The target was a tRNA (guanosine(18)-2'-O)-methyltransferase from Bacteroidota.

Target sequence: MDDRELLDRLGAFITPHKRALFDRLAPQRTRHVTVVLEDLYQAHNASAVLRTCDLLGIQEVHAIEAHNRFTANKEIALGSDKWATVHRYAGPDGALACIGALRASGHRIVATTPHAEAWTPEDVPIDRPIAFCFGTELHGLSDTLLGSCDGTLRIPMHGFTESYNISVSAAIVLYTVMTRLRRSTVAWQPDEATITALKLQWTRAALHDATAIEQRLRTGAP

Starting nanobody, numbered sequentially rather than by an antibody scheme: QVQLQESGGGLVQPGGSLRLSCAASGRIFNIIGLSWFRQAPGKEREFVATAEWEDGRTFYADSVQGRFTVSRDNAKNTVYLQMNSLKPEDTAVYYCAILRRLSESLPKLYWGQGTQVTVSS

Structure prediction before any mutation:
């Protein structure tokens, strides 16, 4: 049973409204822009970034858990954590594993910083897939991640304070970049195979017993 | 378990070439990609090059772009790093790493033992 047939069969177990919603949203998602969240310990910041990504159509989020577990607050995330694809990289090699995954998918890795000479959200190249890295307010990004970045990005600032809150920084960067991307000729939209995979992911997430149903369908049970 | 064996390191003069090999064995499934990293004395381990497992697309760090090439021999489960126009700055221990997906959201790196590359005049 191929994925298209499986999607048709599993889709019978969710409401027509939800199925129509998945059909409308899947072509609007992108893997061209993604984010890296390194060692966020505050559930509020993690949840706010997830919600921003969901609303902007950014499907994938990478969480490096060298010291802190990535945890979303459901009251802030409002279900966005359910539909997102969150890749978690635990342990001492987490940053290197994240770098490896992003390189395998062809992403440019861009570190956000308030201090270095850098691209801005308006001029950062978006011709290739791109990942924006956000670190903690106390320690910033690790030397490991910074050492493998392709460049840095700074939001222009004219105030007495040195930086935005991390979730605000993410919103400004991601909104600006996504607006540019959707107006560009870049092929940011998912292909048919990716759309099918997203709908399967979301259909499984919508079902309590997806594994059992799927096993019955694969063995030919009605 | 994935096991990785690097070979091909050595001493070379500036401008010279070396070819590193990484032979993979064991549980080689659910692979995202194979990457080369390097670590110079006193520095952090850094990305060098990668090959995406399914489609073979490659990506290179800016410092090695145009000089290094990744290739794969699927029949031997071996990945190569061809290093040309070597510079003293390329001196490091080079590590091969395979990134496996243990679950939809849980990627994990598996490392080889490393092979020393020394570029000196």
């Amino acid at each position: 049973m191929d994925d298209r047939e499986l999607l048709d069969r599993l889709g019978a177990f969710i409401t027509p409204h939800k199925r129509a919603l998945f059909d409308r949203l899947a072509p609007q998602r992108t893997r061209h822009v993604t984010v890296v969240l390194e060692d966020l310990y505050q559930a509020h910041n993690a949840s706010a970034v997830l919600r921003t990504c969901d609303l902007l159509g950014i499907q994938e989020v990478h969480a490096i858990e060298a010291h802190n577990r990535f945890t979303a607050n459901k009251e802030i995330a409002l279900g966005s954590d359910k539909w997102a694809t969150v890749h978690r990289y635990a342990g001492p090699d987490g940053a290197l594993a994240c770098i490896g995954a992003l390189r395998a998918s062809g992403h440019r890795i861009v570190a956000t910083t308030p201090h270095a000479e850098a691209w801005t959200p308006e001029d950062v190249p978006i011709d290739r897939p791109i990942a924006f890295c956000f670190g903690t307010e106390l320690h910033g990004l690790s030397d490991t991640l910074l050492g493998s970045c392709d460049g840095t990005l700074r939001i222009p600032m004219h105030g007495f304070t040195e930086s935005y809150n991390i979730s605000v920084s993410a919103a400004i960067v991601l909104y600006t970049v996504m607006t540019r991307l959707r107006r560009s000729t870049v092929a940011w939209q998912p292909d048919e195979a990716t759309i099918t995979a997203l709908k399967l992911q979301w259909t499984r997430a919508a079902l309590h017993d997806a594994t059992a149903i799927e096993q019955r369908l694969r063995t030919g049970a009605p | 378990q994935v096991q990785l064996q690097e070979s091909g390191g050595g001493l070379v003069q500036p401008g010279g070439s070396l070819r590193l090999s990484c032979a993979a064995s064991g549980r080689i499934f659910n692979i995202i990609g194979l990457s080369w990293f390097r670590q110079a004395p006193g520095k952090e381990r850094e990305f060098v090059a990668t090959a995406e497992w399914e489609d073979g697309r490659t990506f290179y760090a800016d410092s090695v772009q145009g000089r290094f090439t990744v290739s794969r021999d699927n029949a031997k489960n071996t990945v190569y790093l061809q290093m040309n126009s070597l510079k003293p700055e390329d001196t490091a221990v080079y590590y091969c790493a395979i990134l496996r997906r243990l679950s939809e959201s849980l990627p994990k790196l598996y490392w080889g033992q490393g092979t020393q590359v020394t570029v000196s005049s």

Every structure and every effect on binding described here was predicted by computation, and none was measured.

The first mutant carried Phe59Gln in CDR2, where the phenylalanine had rested against the target's Arg103. The predicted outcome was a gain of affinity. Gln59 kept that contact, reached the target's Gly106 and hydrogen-bonded to the backbone of its His107. An amide probably suited this exposed backbone better than a ring with no polar group. This mutant became the parent sequence.

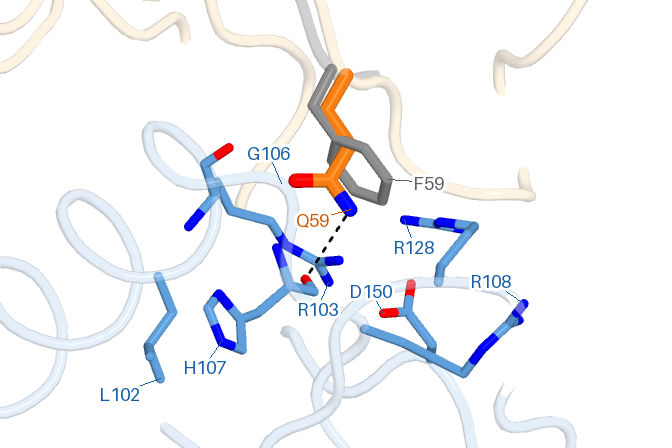
Phe59Gln near the target's Arg103, Gly106 and His107, with the old side chain in gray, the new one in orange and target residues in blue. Each close-up shows one of several predicted models, with close polar atoms joined by dashes; a bond that most other predictions lack is treated as absent in the text.

Gly33Asn added a side chain in CDR1, where the glycine had only grazed the target's Ala104. My reading of the prediction was that it weakened binding severely. No reliable bound structure emerged, so a lack of room for asparagine, or a loop shape that needed glycine, remained conjecture. The mutation was dropped.

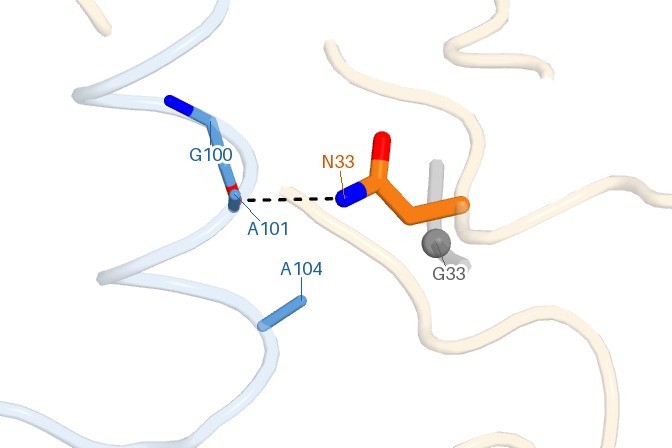
Gly33Asn beside the target's Gly100, Ala101 and Ala104.

Leu99Tyr altered a CDR3 leucine that lay against Ala97 and Ala101 on a target helix. In the model, the change seemed to hurt badly. The nanobody could no longer be placed with confidence, perhaps because a long, rigid phenol could not fit where leucine had met two small alanines. Leu99 stayed.

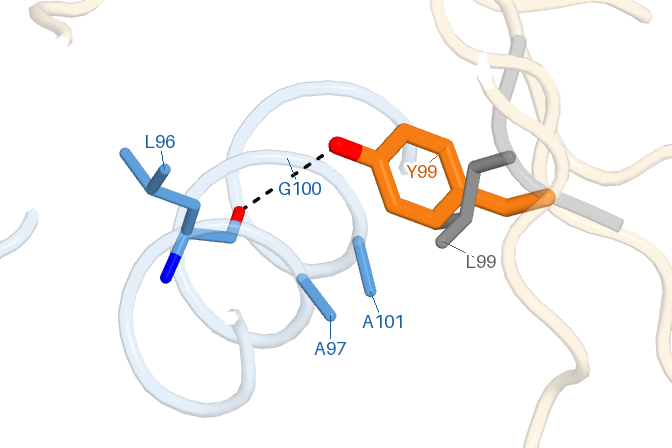
Leu99Tyr facing the target's Ala97, Gly100 and Ala101.

Gln59Tyr replaced the CDR2 glutamine that touched the target's Arg103 and Gly106 and bonded to its His107 backbone. With this mutation, the binder was predicted to hold the target less tightly. Tyr59 met only Arg103, like the original phenylalanine, suggesting that its hydroxyl could not stand in for the amide. Elsewhere, binder Trp111 gained contact with target Asp93, and binder Glu44 no longer sat close to the like charge of target Asp143, but neither shift made up the loss. The parent sequence was kept.

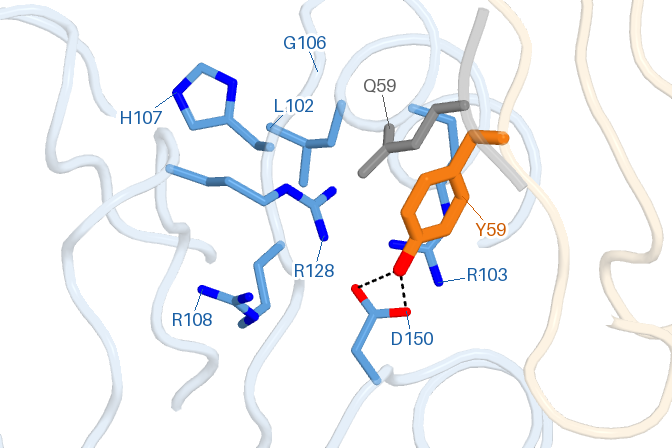
Gln59Tyr with the target's Arg103, Gly106 and His107.

The next mutant combined Leu106Tyr and Leu109Phe in CDR3. Leu106 had brushed the target's Arg88, while Leu109 had sat on its Leu96 and Ala97. The predicted outcome was a large loss of affinity. Tyr106 settled against Arg88, Phe109 kept both partners, and binder Trp111 gained contact with target Asp93, so the contacts did not explain the loss. Either ring might have been too bulky, and neither was carried forward.

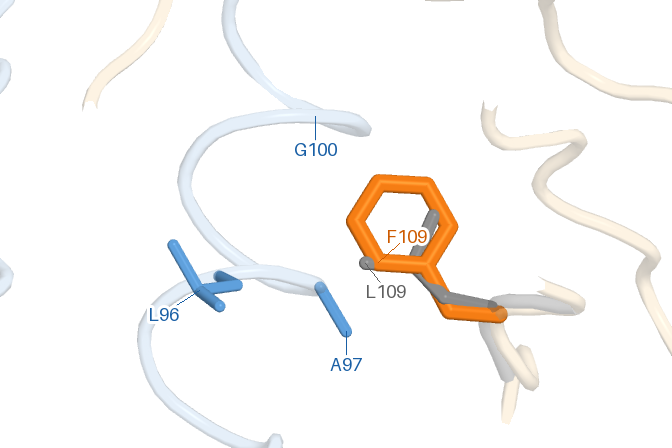
Leu109Phe against the target's Leu96, Ala97 and Gly100.

Thr50Ser in CDR2 came with Ser105Asn in CDR3. Thr50 had leaned on the target's Arg103, while the binder's Ser105 had hydrogen-bonded to the backbone of target Val86 and paired, backbone to backbone, with target Arg88. My guess from the model was that binding stayed about the same. Ser50 only skimmed the target's Arg103 and Ala104. Asn105 kept the backbone pairing but traded the Val86 bond for packing, and binder Trp111 again packed against target Asp93. The two mutations may have been neutral or may have cancelled out, and the parent sequence stood.

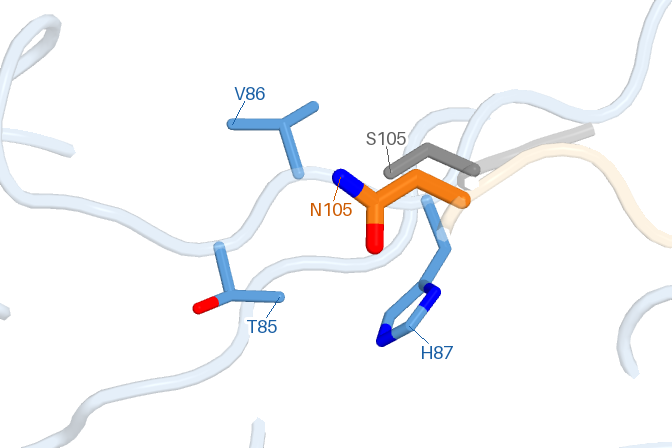
Ser105Asn alongside the target's Thr85, Val86 and His87.

Ser105Thr changed that serine alone, with its bonds to the target's Val86 and Arg88. This change seemed to help predicted binding. Thr105 preserved the Arg88 backbone pairing and, although the Val86 bond went, packed against both Val86 and His87 of the target strand. Binder Trp111 also gained packing on target Asp93. Threonine's extra methyl group and its preference for extended backbones plausibly suited a position beside a strand. This mutant became the parent sequence.

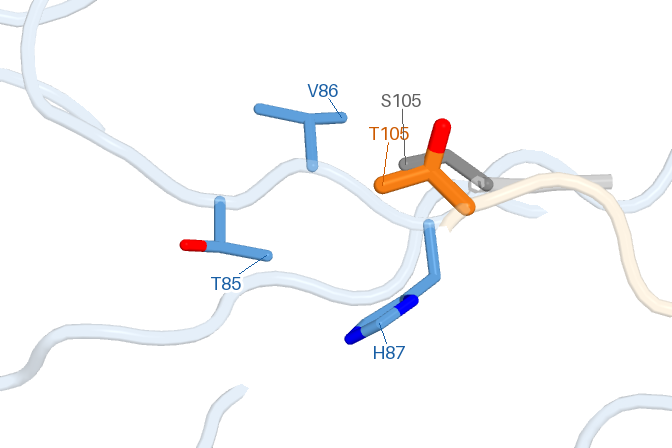
Ser105Thr alongside the target's Thr85, Val86 and His87.

Glu52Asp and Gln59Phe were made together in CDR2. Glu52 had rested on the target's Ala104, and Gln59 by now had hydrogen bonds to its Arg103 and to the backbone of its Gly106 and His107. With this pair, the modelled binder appeared to bind less tightly. The shorter Asp52 scarcely reached Ala104, while Phe59 touched the target's Arg103, Gly106 and Arg128 but formed no hydrogen bonds. Either deficit could have been responsible, and both mutations were dropped.

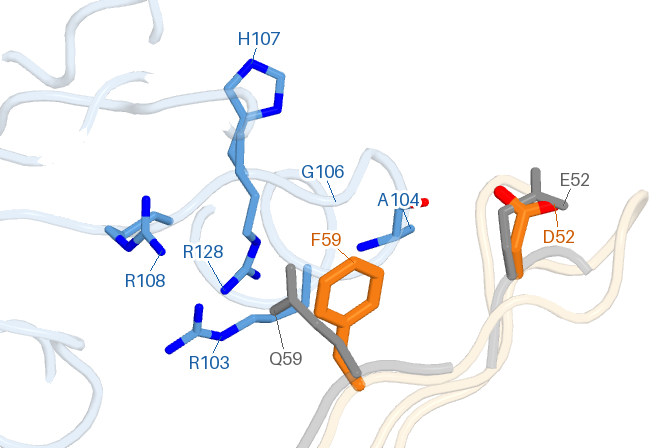
Gln59Phe and Glu52Asp near the target's Arg103, Ala104, Gly106 and Arg128.

Ser35Gly in CDR1 accompanied Leu99Ile in CDR3. Ser35 had made glancing contact with the target's Gly100, and Leu99 had covered its Ala97 and Ala101. The computed outcome was a loss of affinity. Gly35 had no lasting contact, Ile99 met Gly100 instead of the alanines, and binder Glu44 lost both its packing and its like-charge approach to target Asp143. Isoleucine's earlier branching may have fitted the helix less well, though its effect could not be separated from the glycine's. The parent sequence was retained.

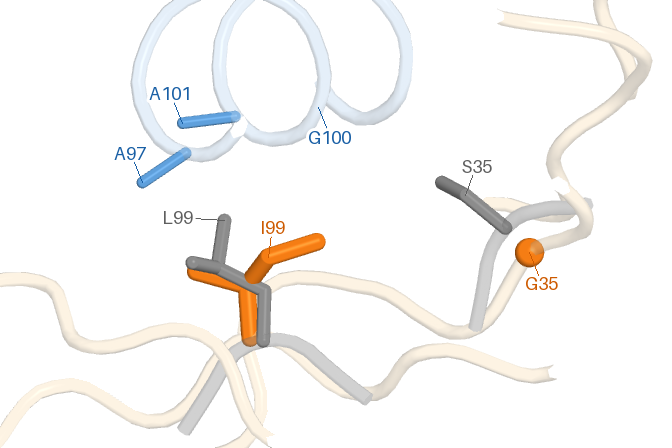
Leu99Ile and Ser35Gly by the target's Ala97, Gly100 and Ala101.

Glu52Leu and Leu99Ala altered two residues facing that helix, the first touching target Ala104 and the second target Ala97 and Ala101. I took the prediction to mean much weaker binding. The model found no dependable arrangement of the complex. Trimming Leu99 might have left a hollow in the interface, but Leu52 could also have contributed, and neither mutation was kept.

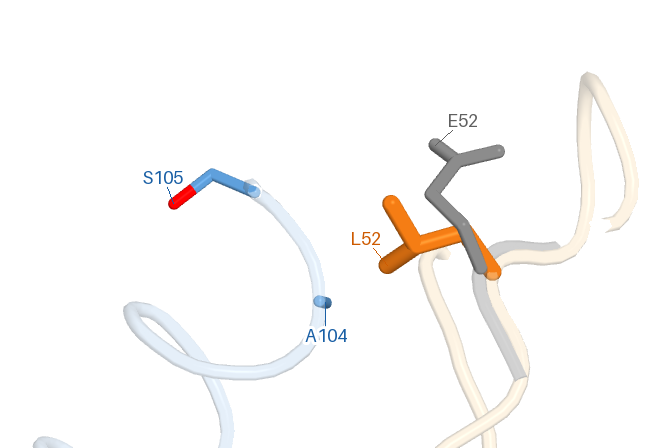
Glu52Leu laid onto the parent's pose, near the target's Ala104 and Ser105.

Another mutant paired Glu52Gln, at the contact with target Ala104, with Pro107Phe in CDR3, where proline had lain against target Tyr89. In the prediction, the changes seemed to hurt greatly. Phe107 kept Tyr89, reached the target's His87 and formed a backbone hydrogen bond with its Arg88. However, Gln52 hardly met Ala104, and binder Thr105 lost its hold on His87. The ring may have crowded its neighbour, but neither mutation was tested alone. Both were discarded.

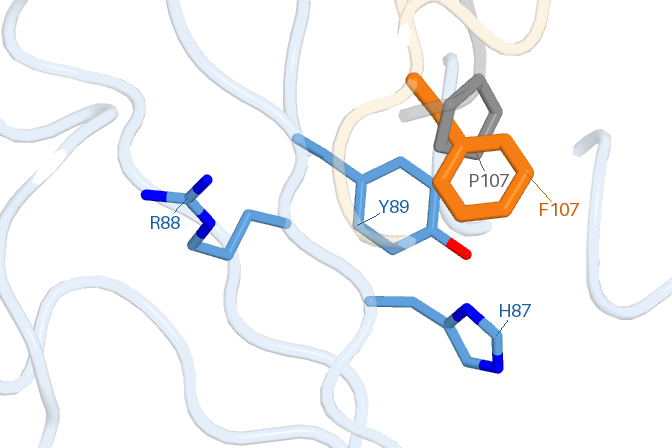
Pro107Phe beside the target's His87, Arg88 and Tyr89.

Leu109Pro replaced the CDR3 leucine seated on the target's Leu96 and Ala97. With proline there, the binder was predicted to bind far less tightly. No trustworthy complex was obtained. Proline shortens the hydrophobic reach and constrains the backbone, and either might have unsettled the loop. Leu109 remained.

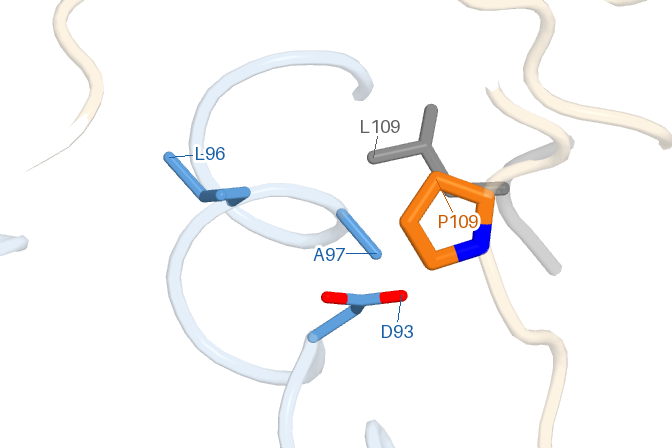
Leu109Pro laid onto the parent's pose, near the target's Asp93, Leu96 and Ala97.

Leu109Phe was then made by itself, at the same contact with target Leu96 and Ala97. The predicted outcome was a steep loss of affinity. Phe109 touched the same partners, so the contacts offered no explanation, though a flat ring may have fitted worse than leucine. The result suggested that this mutation could have been enough to spoil the earlier pairing with Leu106Tyr. The parent sequence stood.

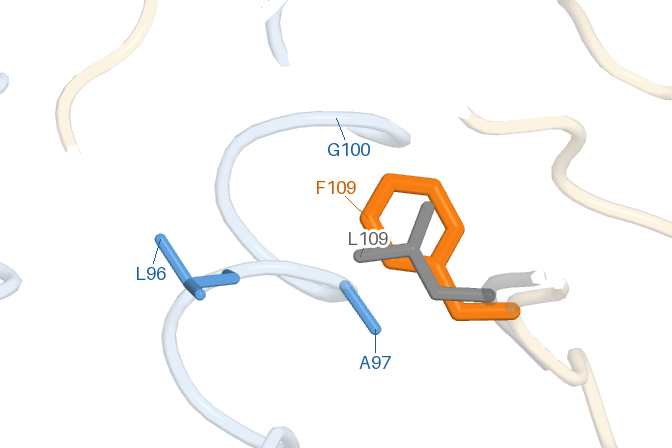
Leu109Phe with the target's Leu96, Ala97 and Gly100.

Arg57Asn shortened a CDR2 residue that had lightly brushed the target's Ala104, Ser105 and Gly106. Judging from the computation, it left binding essentially unchanged. Asn57 made no persistent contact, implying that the arginine had contributed little in this parent sequence. The mutation was not adopted.

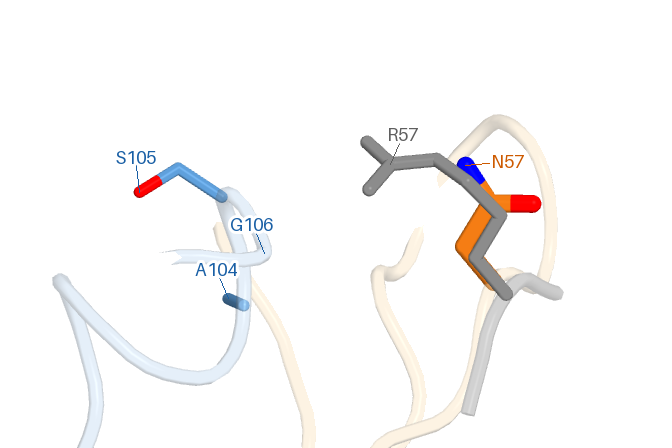
Arg57Asn near the target's Ala104, Ser105 and Gly106.

Glu52Val and Pro107Ile changed the residues resting on target Ala104 and Tyr89, respectively. Together they seemed to help modelled binding. Val52 held on to Ala104, while Ile107 packed against the target's His87 and Tyr89 and paired with its Arg88 backbone. Binder Arg57 gained a hydrogen bond to the Ala104 backbone, binder Arg101 gained one to His87, and binder Thr105 settled against Arg88. Binder Gln59, however, lost its hydrogen bond to target Arg103 and its hold on target Gly106.

Valine plausibly matched the nonpolar alanine, and isoleucine supplied the backbone NH that proline lacks. Yet Phe107 had made the same contacts in a mutant that fared badly, so side-chain size or the residue at position 52 probably mattered too. Both mutations entered the parent sequence.

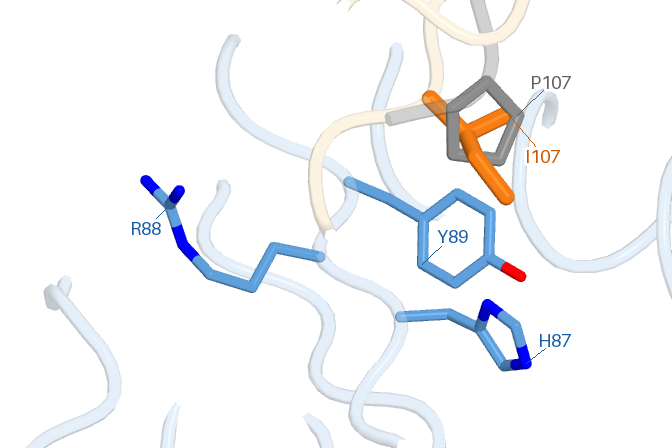
Pro107Ile beside the target's His87, Arg88 and Tyr89.

Ser103Thr changed a CDR3 serine that had no stable contact with the target. With this mutation, the binder appeared in the model to bind about as tightly. Thr103 found no steady partner either, which likely explained the lack of effect, and the serine was kept.

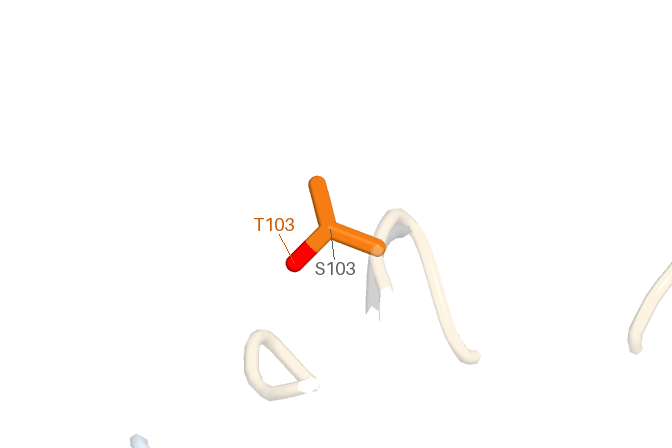
Ser103Thr, with no target residue near enough to be drawn.

The best design overall carried Glu52Val, Gln59 from Phe59Gln, Ser105Thr and Pro107Ile. It was predicted to bind far better than the starting nanobody, with a confidently modelled interface.

Final sequence: QVQLQESGGGLVQPGGSLRLSCAASGRIFNIIGLSWFRQAPGKEREFVATAVWEDGRTQYADSVQGRFTVSRDNAKNTVYLQMNSLKPEDTAVYYCAILRRLSETLIKLYWGQGTQVTVSS

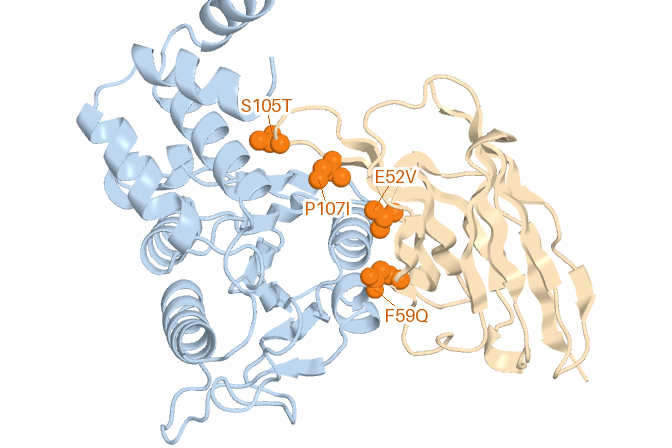
The whole final complex, with the target in pale blue, the binder in pale orange and the side chains that differ from the start as orange spheres.

The predictions favored a binder that covered the target helix from Leu96 to Ala104 with closely fitting, largely nonpolar side chains. Leucine did best at binder positions 99 and 109, over the target's Leu96, Ala97, Gly100 and Ala101. The binder's framework residues Phe37, Arg45 and Trp111 surrounded target Leu96, and its Phe47 met target Ile99 and Arg103, though none of these was varied. In CDR2, Thr50 and Gln59 lay against target Arg103, and Val52 against target Ala104. Glutamine was preferred to aromatic residues at position 59, although its hydrogen bonds did not persist in the final model.

Along the target strand from Val86 to Tyr89, the predictions favored beta-branched residues in CDR3, with Thr105 and Ile107 both pairing with the target's Arg88 backbone and Arg101 bonding to its His87. Ile107 and Val52 were supported only as a pair. The models argued against aromatic residues at binder positions 59, 99 and 109, proline at 109, and asparagine in place of Gly33, while the peripheral mutations at 57 and 103 offered no predicted gain.